# Nanobody design against a DUF4440 protein from Erythrobacteraceae

The target was a DUF4440 domain-containing protein from Erythrobacteraceae, and the sequence used may represent only one domain of it.

Target sequence: MQSYNAGDAEAAARHYAPDAFVFIPGQELRTGRDEIRANISRFMADPNFALAYENERLDVAASNDLAYSRGLLTVSYTDPATDAVRTIQSHYLLVMRRDPNDGWQVVQDISF

Starting nanobody (VHH): QVQLVESGGGLVQAGGSLRLSCAASGRTRTLDAVGWFRQAQGKEREFVATINWNGGSTYYTNSVKGRFTISRDDATNTVYLQMNSLKPEDTAIYYCAAILSFYPVPPSIPDFYDYWGQGTQVTVSS

Here is the predicted structure of the unmutated complex.
Amino acid sequence: MQSYNAGDAEAAARHYAPDAFVFIPGQELRTGRDEIRANISRFMADPNFALAYENERLDVAASNDLAYSRGLLTVSYTDPATDAVRTIQSHYLLVMRRDPNDGWQVVQDISF
Amino acid sequence: QVQLVESGGGLVQAGGSLRLSCAASGRTRTLDAVGWFRQAQGKEREFVATINWNGGSTYYTNSVKGRFTISRDDATNTVYLQMNSLKPEDTAIYYCAAILSFYPVPPSIPDFYDYWGQGTQVTVSS
């Protein structure tokens, strides 16, 4: 069985801007790459973690410096209270900004 | 951690067909999607097609819909791009690229692709 490593969490976190926010209902607000990477690492360490999504809409501003993407998200993980697999379906909205030096990065990551 | 190797490029006359292959190796269970981008001389890299690793959803840029088909062989971890009805405007270096599985990013933005192949040239003569 192949599994994630620390390099994978770092790579995923680099897609977030240094000032990014992650909103998940019922969880503490996460801000900045360190908190976001920590959350990514936690999910990557879960052998029951699985993510599936369907991108439904992407609009890029004419100025090519701001965009949003939305769609459907299904996440599976190990419920720490019961040790059972839990699956949640939700909607997601991403707001992304294009940095001249770093390219497109996520600045808002909202699940609902 | 993931290596992508493209093959199948070459010279073809307009109206012809080519099939590109992208063989993925290494920690491939960490991938969310594999797709194709292309870059014509003097132009920015442009999205062509992507297939999600889970569920098999496909996405295409408008100019290739109906002509190009992306598919995946799970047994060999290989993604194919079948290119039919080729036009001179399809001439470009074609790159295979992959998204690390964690996060729902739009498949048409190359900045979110974590692994890239070396590219294979496709030349369509009139």

The site took in the target's N-terminal segment, helical residues such as Asp8, His15, Ile40 and Phe43, and strands carrying Leu51, Tyr53, Leu58, Met96 and Trp104. The binder met it mainly through CDR3, with support from CDR1 and CDR2. Numbering is sequential along each chain and follows no antibody scheme.

All structures were computed, and every effect on binding was a judgment drawn from a modelled interface, not a measurement. Each candidate was built on the best design so far, called the working design, and compared with it.

## CDR3 between the helices and strands

Y113R replaced a CDR3 tyrosine that had no steady contact with the target. Following this mutation, the binder was predicted to bind far less tightly, and the working design was kept. No reliable pose was found. Lost contacts could not explain this, but the ring may have supported the loop's shape in a way that charged, flexible arginine could not.

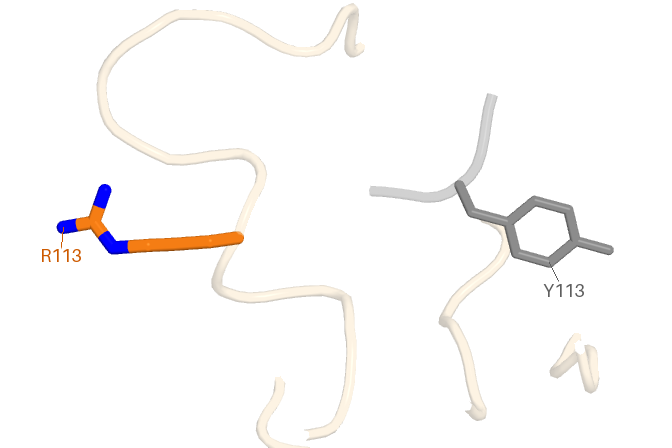
Y113R laid onto the earlier pose, with the old side chain gray, the new one orange and no target residue (blue in these close-ups) near enough to draw. These views use one predicted model apiece and draw its polar contacts as dashes; only those that persist from model to model count as bonds in the text.

L100F+Y103K changed binder Leu100, which lay against target Asp8, and Tyr103, which touched target Tyr16 and Asp109. Relative to the working design, predicted affinity was lowered, and the pair was dropped. Phe100 added target Ala11 and a backbone hydrogen bond to His15, and Lys103 kept the tyrosine's partners. Binder Asn54, however, lost its hydrogen bond to the target's Leu51 backbone. Neither mutation could be singled out as the cause.

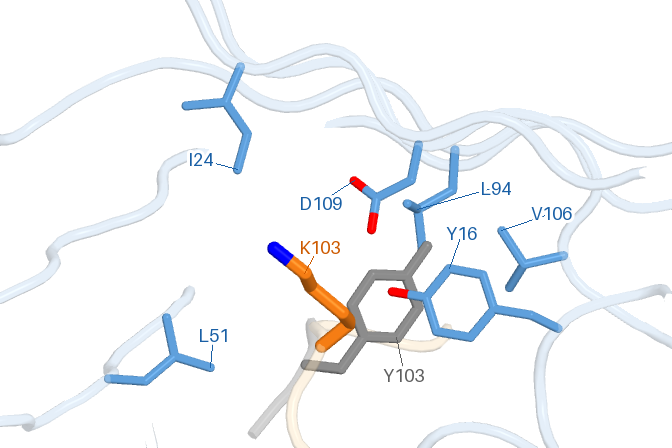
Y103K with target Tyr16, Ile24, Leu51, Leu94, Val106 and Asp109.

F102I+F112Y altered two CDR3 rings. Phe102 sat against target Ile40, Phe43 and Phe49, while Phe112 lay among target His15, Met96, Trp104, Gln105 and Val106. The computed result was a decline from the working design, which stayed in place. Ile102 traded target Phe43 for Met44, and Tyr112 kept its neighbors and added a hydrogen bond to the target's Val106 backbone. Burying a hydroxyl may have cost more than that bond returned, or the branched isoleucine may have fitted poorly.

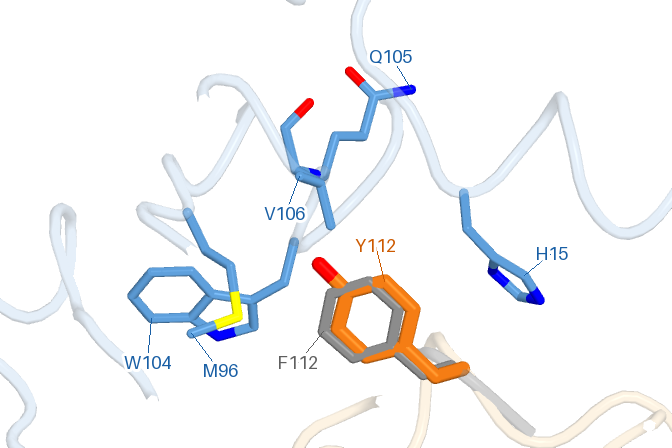
F112Y with target His15, Met96, Trp104, Gln105 and Val106.

I109N put a polar amide where the binder's isoleucine had rested on target Leu58 and Trp104. The candidate was expected to bind much more weakly and was set aside. It could not be placed on the target with confidence. This nonpolar patch probably needed a hydrophobic partner, since it offered asparagine little to replace its hydrogen bonds with water.

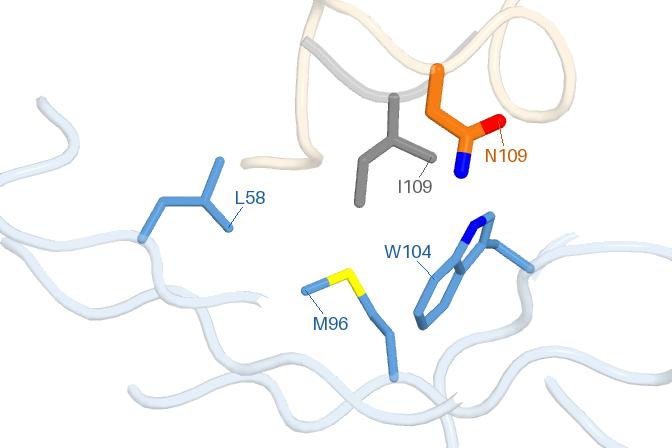
I109N with target Leu58, Met96 and Trp104.

F102P+Y113F changed binder Phe102, against target Ile40, Phe43 and Phe49, and Tyr113, which lacked a stable target partner. Predicted affinity was raised, and this became the working design. Pro102 touched target Ile40, Met44 and Phe49, Phe113 remained clear of the target, and binder Pro106 left target Ser69. Proline may have stiffened the loop while keeping a nonpolar contact, although the gain could not be divided between the mutations.

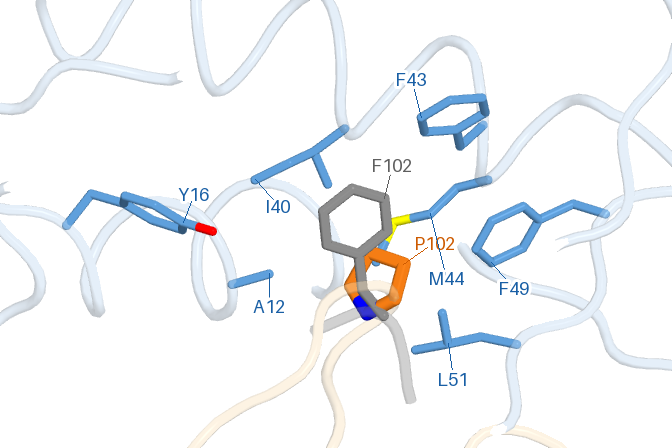
F102P with target Ala12, Tyr16, Ile40, Phe43, Met44, Phe49 and Leu51.

Y103F+F112L came next. Binder Tyr103 now touched target Tyr16, Ile40 and Phe43 and hydrogen-bonded to Asn39, while Phe112 still occupied the pocket around target Met96 and Trp104. The prediction was a steep decline, so neither mutation was retained. Phe103 only grazed target Tyr16, Leu51 and Tyr53, and Leu112 held on to Trp104 alone. An underfilled pocket at binder position 112 was a plausible cause, though the pairing left this unproven.

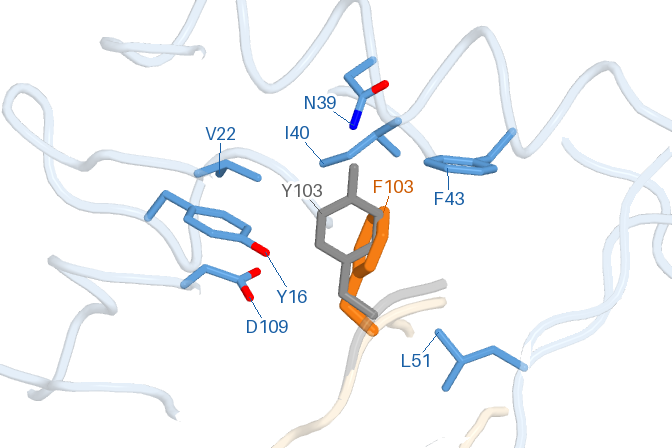
Y103F with target Tyr16, Val22, Asn39, Ile40, Phe43, Leu51 and Asp109.

Y103N on its own replaced the same tyrosine, with its packing on target Tyr16, Ile40 and Phe43 and its bond to Asn39. The binder was predicted to bind more tightly, and the mutation joined the working design. Asn103 simply hydrogen-bonded to target Tyr16. The sparser contacts did not explain the gain, though the tyrosine may have been an awkward fit beside binder Pro102.

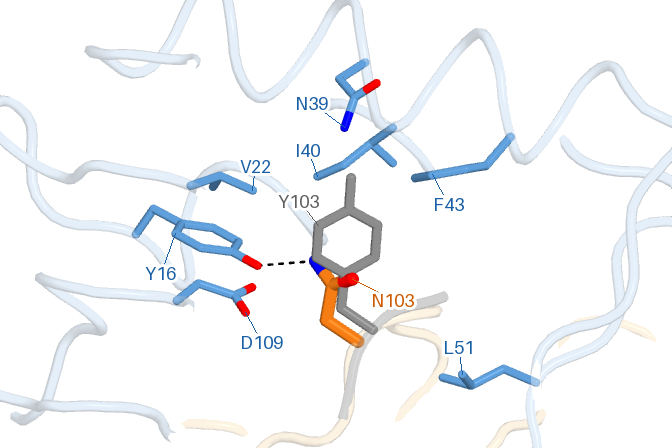
Y103N with target Tyr16, Val22, Asn39, Ile40, Phe43, Leu51 and Asp109.

## The CDR1 and CDR2 flanks and the middle of CDR3

T30S removed a methyl group from the CDR1 threonine that leaned on target Tyr4. Predicted affinity was neither appreciably raised nor lowered, and the working design kept threonine. Ser30 preserved the contact, suggesting that the methyl mattered little. Elsewhere, binder Arg27 reached target Asn5, and binder Asn103 gained a hydrogen bond to target His15.

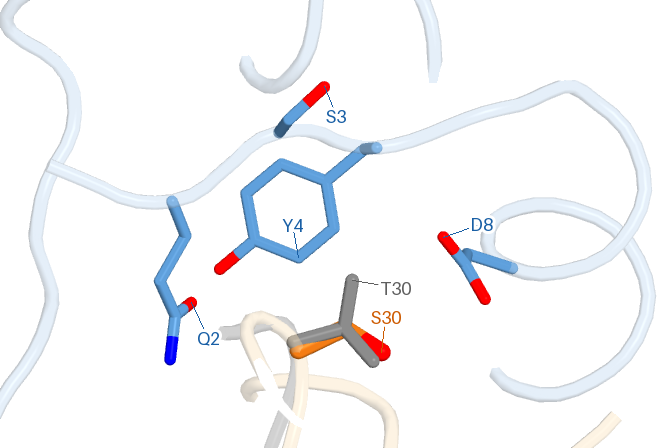
T30S with target Gln2, Ser3, Tyr4 and Asp8.

Y59I+P104S changed CDR2 Tyr59, which lay on target Asn55 and hydrogen-bonded to its backbone, and CDR3 Pro104, which sat against target Tyr53, Leu73 and Tyr92. The modelled outcome was a decline, and both were discarded. Ile59 made no lasting contact, Ser104 lost target Leu73, and binder Asn54 came away from target Leu51 and Ala52. Either the missing tyrosine hydroxyl or the loss of proline's rigid ring could have loosened the hold on these strands.

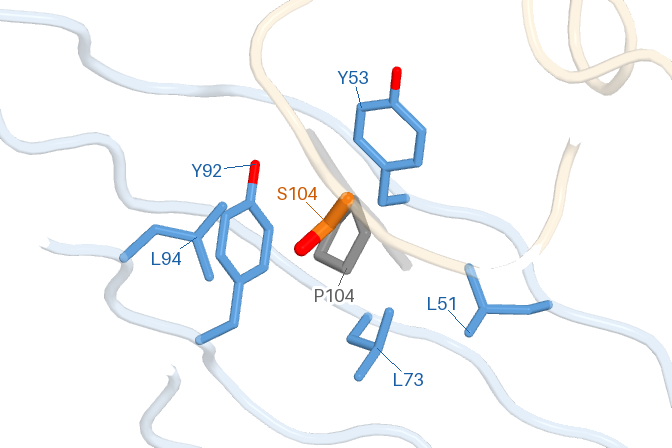
P104S with target Leu51, Tyr53, Leu73, Tyr92 and Leu94.

V105I added one carbon to the CDR3 valine touching target His15. This candidate was expected to bind less tightly, so valine stayed. Ile105 reached no new partner, and binder Asp32 lost its hydrogen bond to target Tyr53. The extra bulk may have nudged neighboring groups out of position.

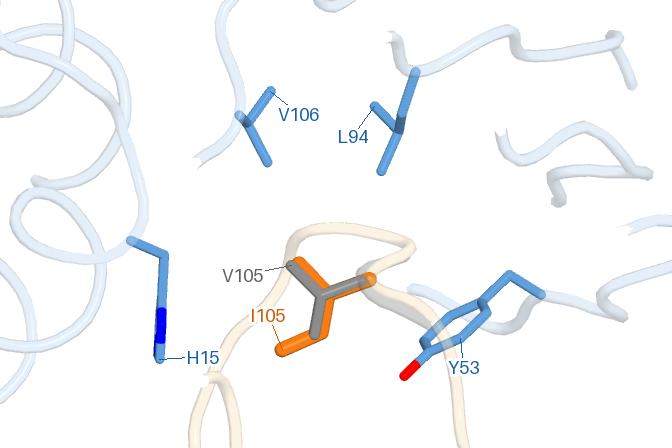
V105I with target His15, Tyr53, Leu94 and Val106.

R29K+N103F changed binder Arg29, which only brushed target Met1 and Gln2, and Asn103, hydrogen-bonded to target Tyr16. Predicted affinity rose relative to the working design, and both mutations were carried forward. Lys29 remained peripheral, whereas Phe103 settled among target Ile40, Phe43, Phe49 and Leu51. Binder Pro102 gained target Tyr4, and Pro104 traded target Leu73 for Leu51.

Burying a ring in this hydrophobic cluster was a likely benefit, although the lysine's share was not isolated. Phe103 had missed the cluster when paired with Leu112, so its seating probably depended on the rest of the loop.

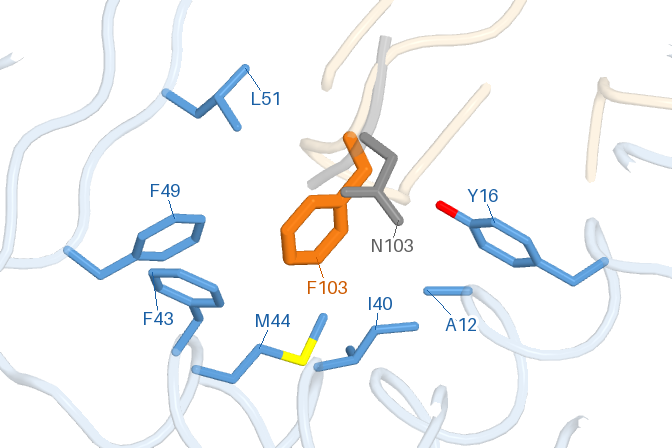
N103F with target Ala12, Tyr16, Ile40, Phe43, Met44, Phe49 and Leu51.

## Around the target's N-terminal helix

D114N removed the charge from the CDR3 aspartate that hydrogen-bonded to target His15. The computed call was a decline, and aspartate was retained. Asn114 still made the bond, but binder Pro102 lost target Tyr4 and binder Asn54 lost target Ala52, while other contacts formed. A carboxylate may have been a stronger partner for histidine than a neutral amide.

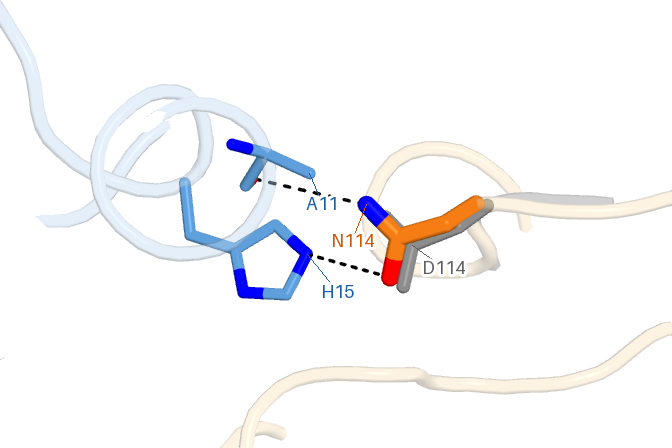
D114N with target Ala11 and His15.

T30P+S101T changed binder Thr30, on target Tyr4, and Ser101, on target Ala12. The binder was predicted to bind less tightly, and the pair was not adopted. Both positions kept their partners, Pro30 added target Gln2, and binder Lys29 formed a salt bridge with target Asp8. However, binder Arg27 lost its bond to the target's Ser3 backbone, and binder Phe103 left target Phe43 and Phe49. Either mutation may have shifted the loops enough to unseat that ring.

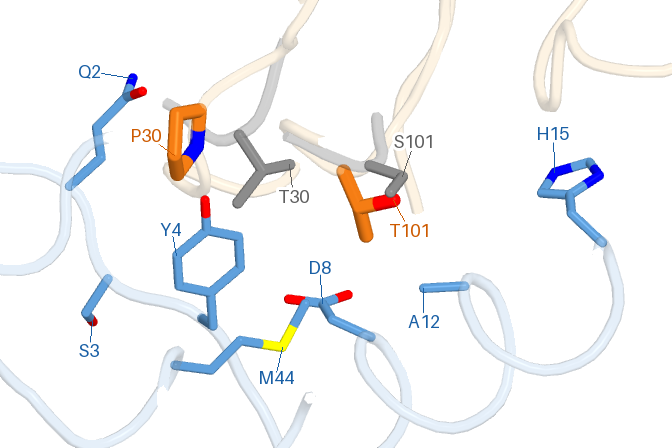
T30P+S101T with target Gln2, Ser3, Tyr4, Asp8, Ala12, His15 and Met44.

I109M+D114F replaced binder Ile109, against target Leu58 and Trp104, and Asp114, bonded to target His15. Predicted affinity was sharply lowered, leaving the working design unchanged. Met109 kept the isoleucine's partners and added target Met96, while Phe114 touched target Ala11 and could not make the side-chain bond to His15. Losing the carboxylate was a likely cost, in line with D114N, but the more flexible methionine could also have contributed.

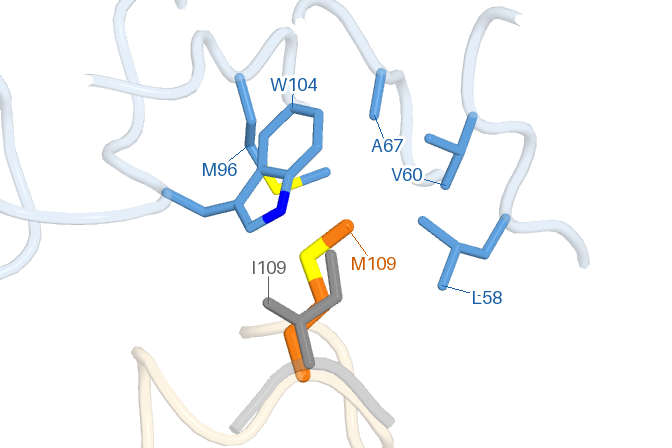
I109M with target Leu58, Val60, Ala67, Met96 and Trp104.

## The Tyr53 strand and neighboring pockets

D32F+P104D changed CDR1 Asp32, hydrogen-bonded to target Tyr53, and CDR3 Pro104, nestled against target Leu51, Tyr53 and Tyr92. The prediction was a large decline, and the candidate was dropped. Phe32 lay on target Leu51 and Tyr53, while Asp104 turned to bond with target His15. Binder Asn54 and Val105 lost their contacts. A charge was probably unsuited to proline's largely nonpolar seat, and the new ring may also have crowded the strand.

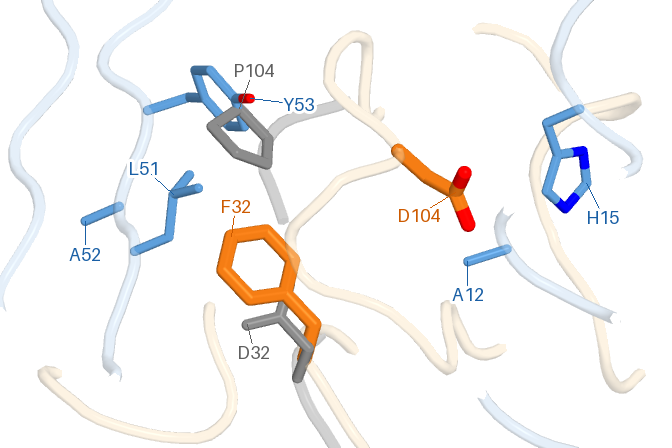
D32F+P104D with target Ala12, His15, Leu51, Ala52 and Tyr53, the old binder laid onto the new pose.

N52D+F103H changed CDR2 Asn52, in marginal contact with target Tyr53, and Phe103, in the cluster of target Ile40, Phe43, Phe49 and Leu51. Weaker binding was predicted, and the working design stood. Asp52 stayed marginal. His103 left the cluster and hydrogen-bonded to target His15, Tyr16 and the Ala12 backbone. These polar bonds may not have made up for the lost hydrophobic burial, though the new charge at binder position 52 was not tested separately.

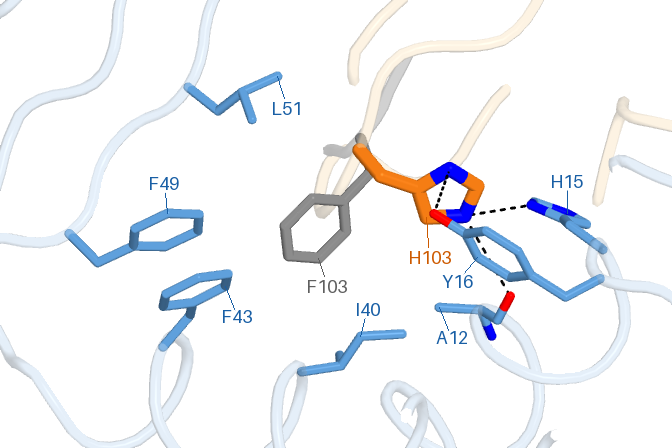
F103H with target Ala12, His15, Tyr16, Ile40, Phe43, Phe49 and Leu51.

P102F+P104G replaced binder Pro102, on target Tyr4, Met44 and Phe49, and Pro104, on target Leu51, Tyr53 and Tyr92. Predicted affinity fell far below that of the working design, and both prolines stayed. Phe102 touched target Ala12, Ile40, Phe43 and Phe49, but Gly104 hardly met the strands, and binder Val105 and the Phe112 backbone lost their links to target His15. Removing both prolines probably loosened the loop, and glycine had no side chain to fill the vacated space.

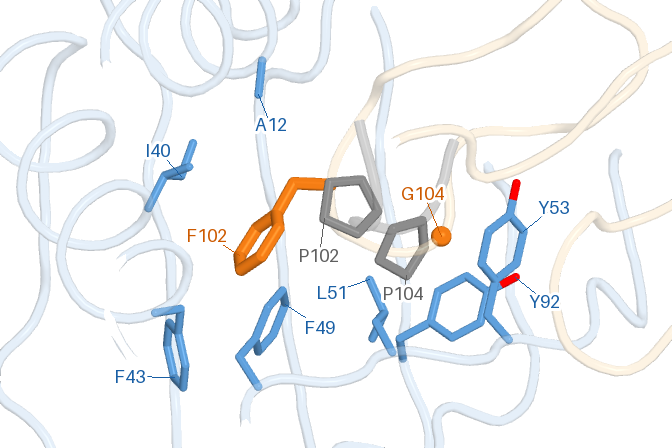
P102F+P104G with target Ala12, Ile40, Phe43, Phe49, Leu51, Tyr53 and Tyr92.

F103M+P106K changed binder Phe103, among target Ile40, Phe43, Phe49 and Leu51, and Pro106, on target Leu58 and Met96. The computed outcome was a severe decline, and neither was kept. Met103 touched only target His15, and Lys106 only target Asn55. Binder Asp32 and Asn54 also lost their hydrogen bonds. With both hydrophobic patches vacated, the flexible replacements apparently failed to hold the loop in place.

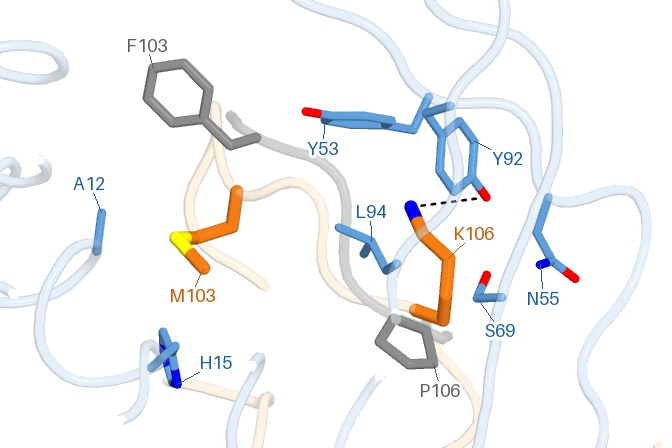
F103M+P106K with target Ala12, His15, Tyr53, Asn55, Ser69, Tyr92 and Leu94.

D32E+F112V lengthened the binder aspartate bonded to target Tyr53 and shrank the phenylalanine among target His15, Met96, Trp104, Gln105 and Val106. The candidate was expected to bind far less tightly and was not taken up. No dependable pose emerged, so there were no contacts to interpret. Valine may have left the pocket underfilled, as leucine seemed to, but an effect of glutamate could not be excluded.

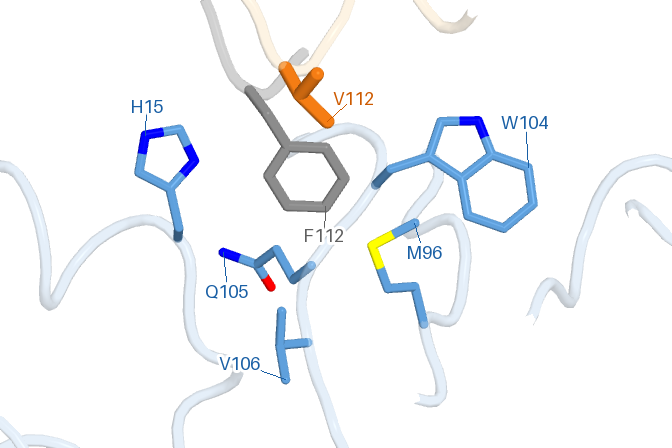
F112V with target His15, Met96, Trp104, Gln105 and Val106.

## The resulting interface

The best design overall came from the R29K+N103F candidate and differed from the start by R29K+F102P+Y103F+Y113F. It was predicted to bind far better than the starting nanobody, with a confidently modelled interface.

Final sequence: QVQLVESGGGLVQAGGSLRLSCAASGRTKTLDAVGWFRQAQGKEREFVATINWNGGSTYYTNSVKGRFTISRDDATNTVYLQMNSLKPEDTAIYYCAAILSPFPVPPSIPDFFDYWGQGTQVTVSS

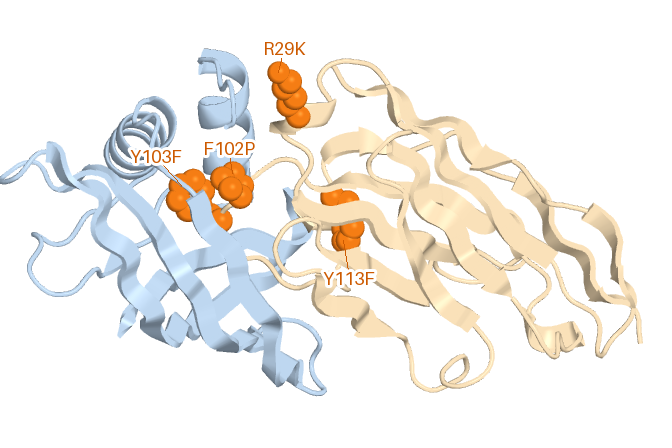
The final complex, with the target pale blue, the binder pale orange and the side chains that differ from the start as orange spheres.

## What the target wanted from a binder

The predictions favored a proline-rich, hydrophobic CDR3. Binder Pro102 met target Tyr4, Met44 and Phe49, Phe103 filled the cluster of target Ile40, Phe43, Phe49 and Leu51, and Pro104 lay against target Tyr53 and Tyr92. Along the strands, binder Pro106 and Ile109 covered target Leu58, and Phe112 sat beside target Met96 and Trp104. Much of this evidence came from paired mutations, and position 103 depended on context, since asparagine had also improved on tyrosine there.

Single mutations supported a hydrophobic residue at binder position 109, valine over isoleucine at 105, and aspartate over asparagine at 114, facing target His15. Position 113 appeared to need an aromatic ring despite lying off the interface, while position 30 accepted serine or threonine. The best design also kept the salt bridge from binder Arg27 to target Asp8, and hydrogen bonds from binder Asp32, Asn54, Tyr59 and Asp111 to target Tyr53 and the backbones of Leu51, Asn55 and Trp104, respectively.

The predictions argued against polar or charged residues on the nonpolar patches under binder positions 104, 106 and 109, against removing the CDR3 prolines, and against shrinking Phe112. New hydrogen bonds or salt bridges were no assurance of better predicted binding, especially when hydrophobic packing was lost along the way.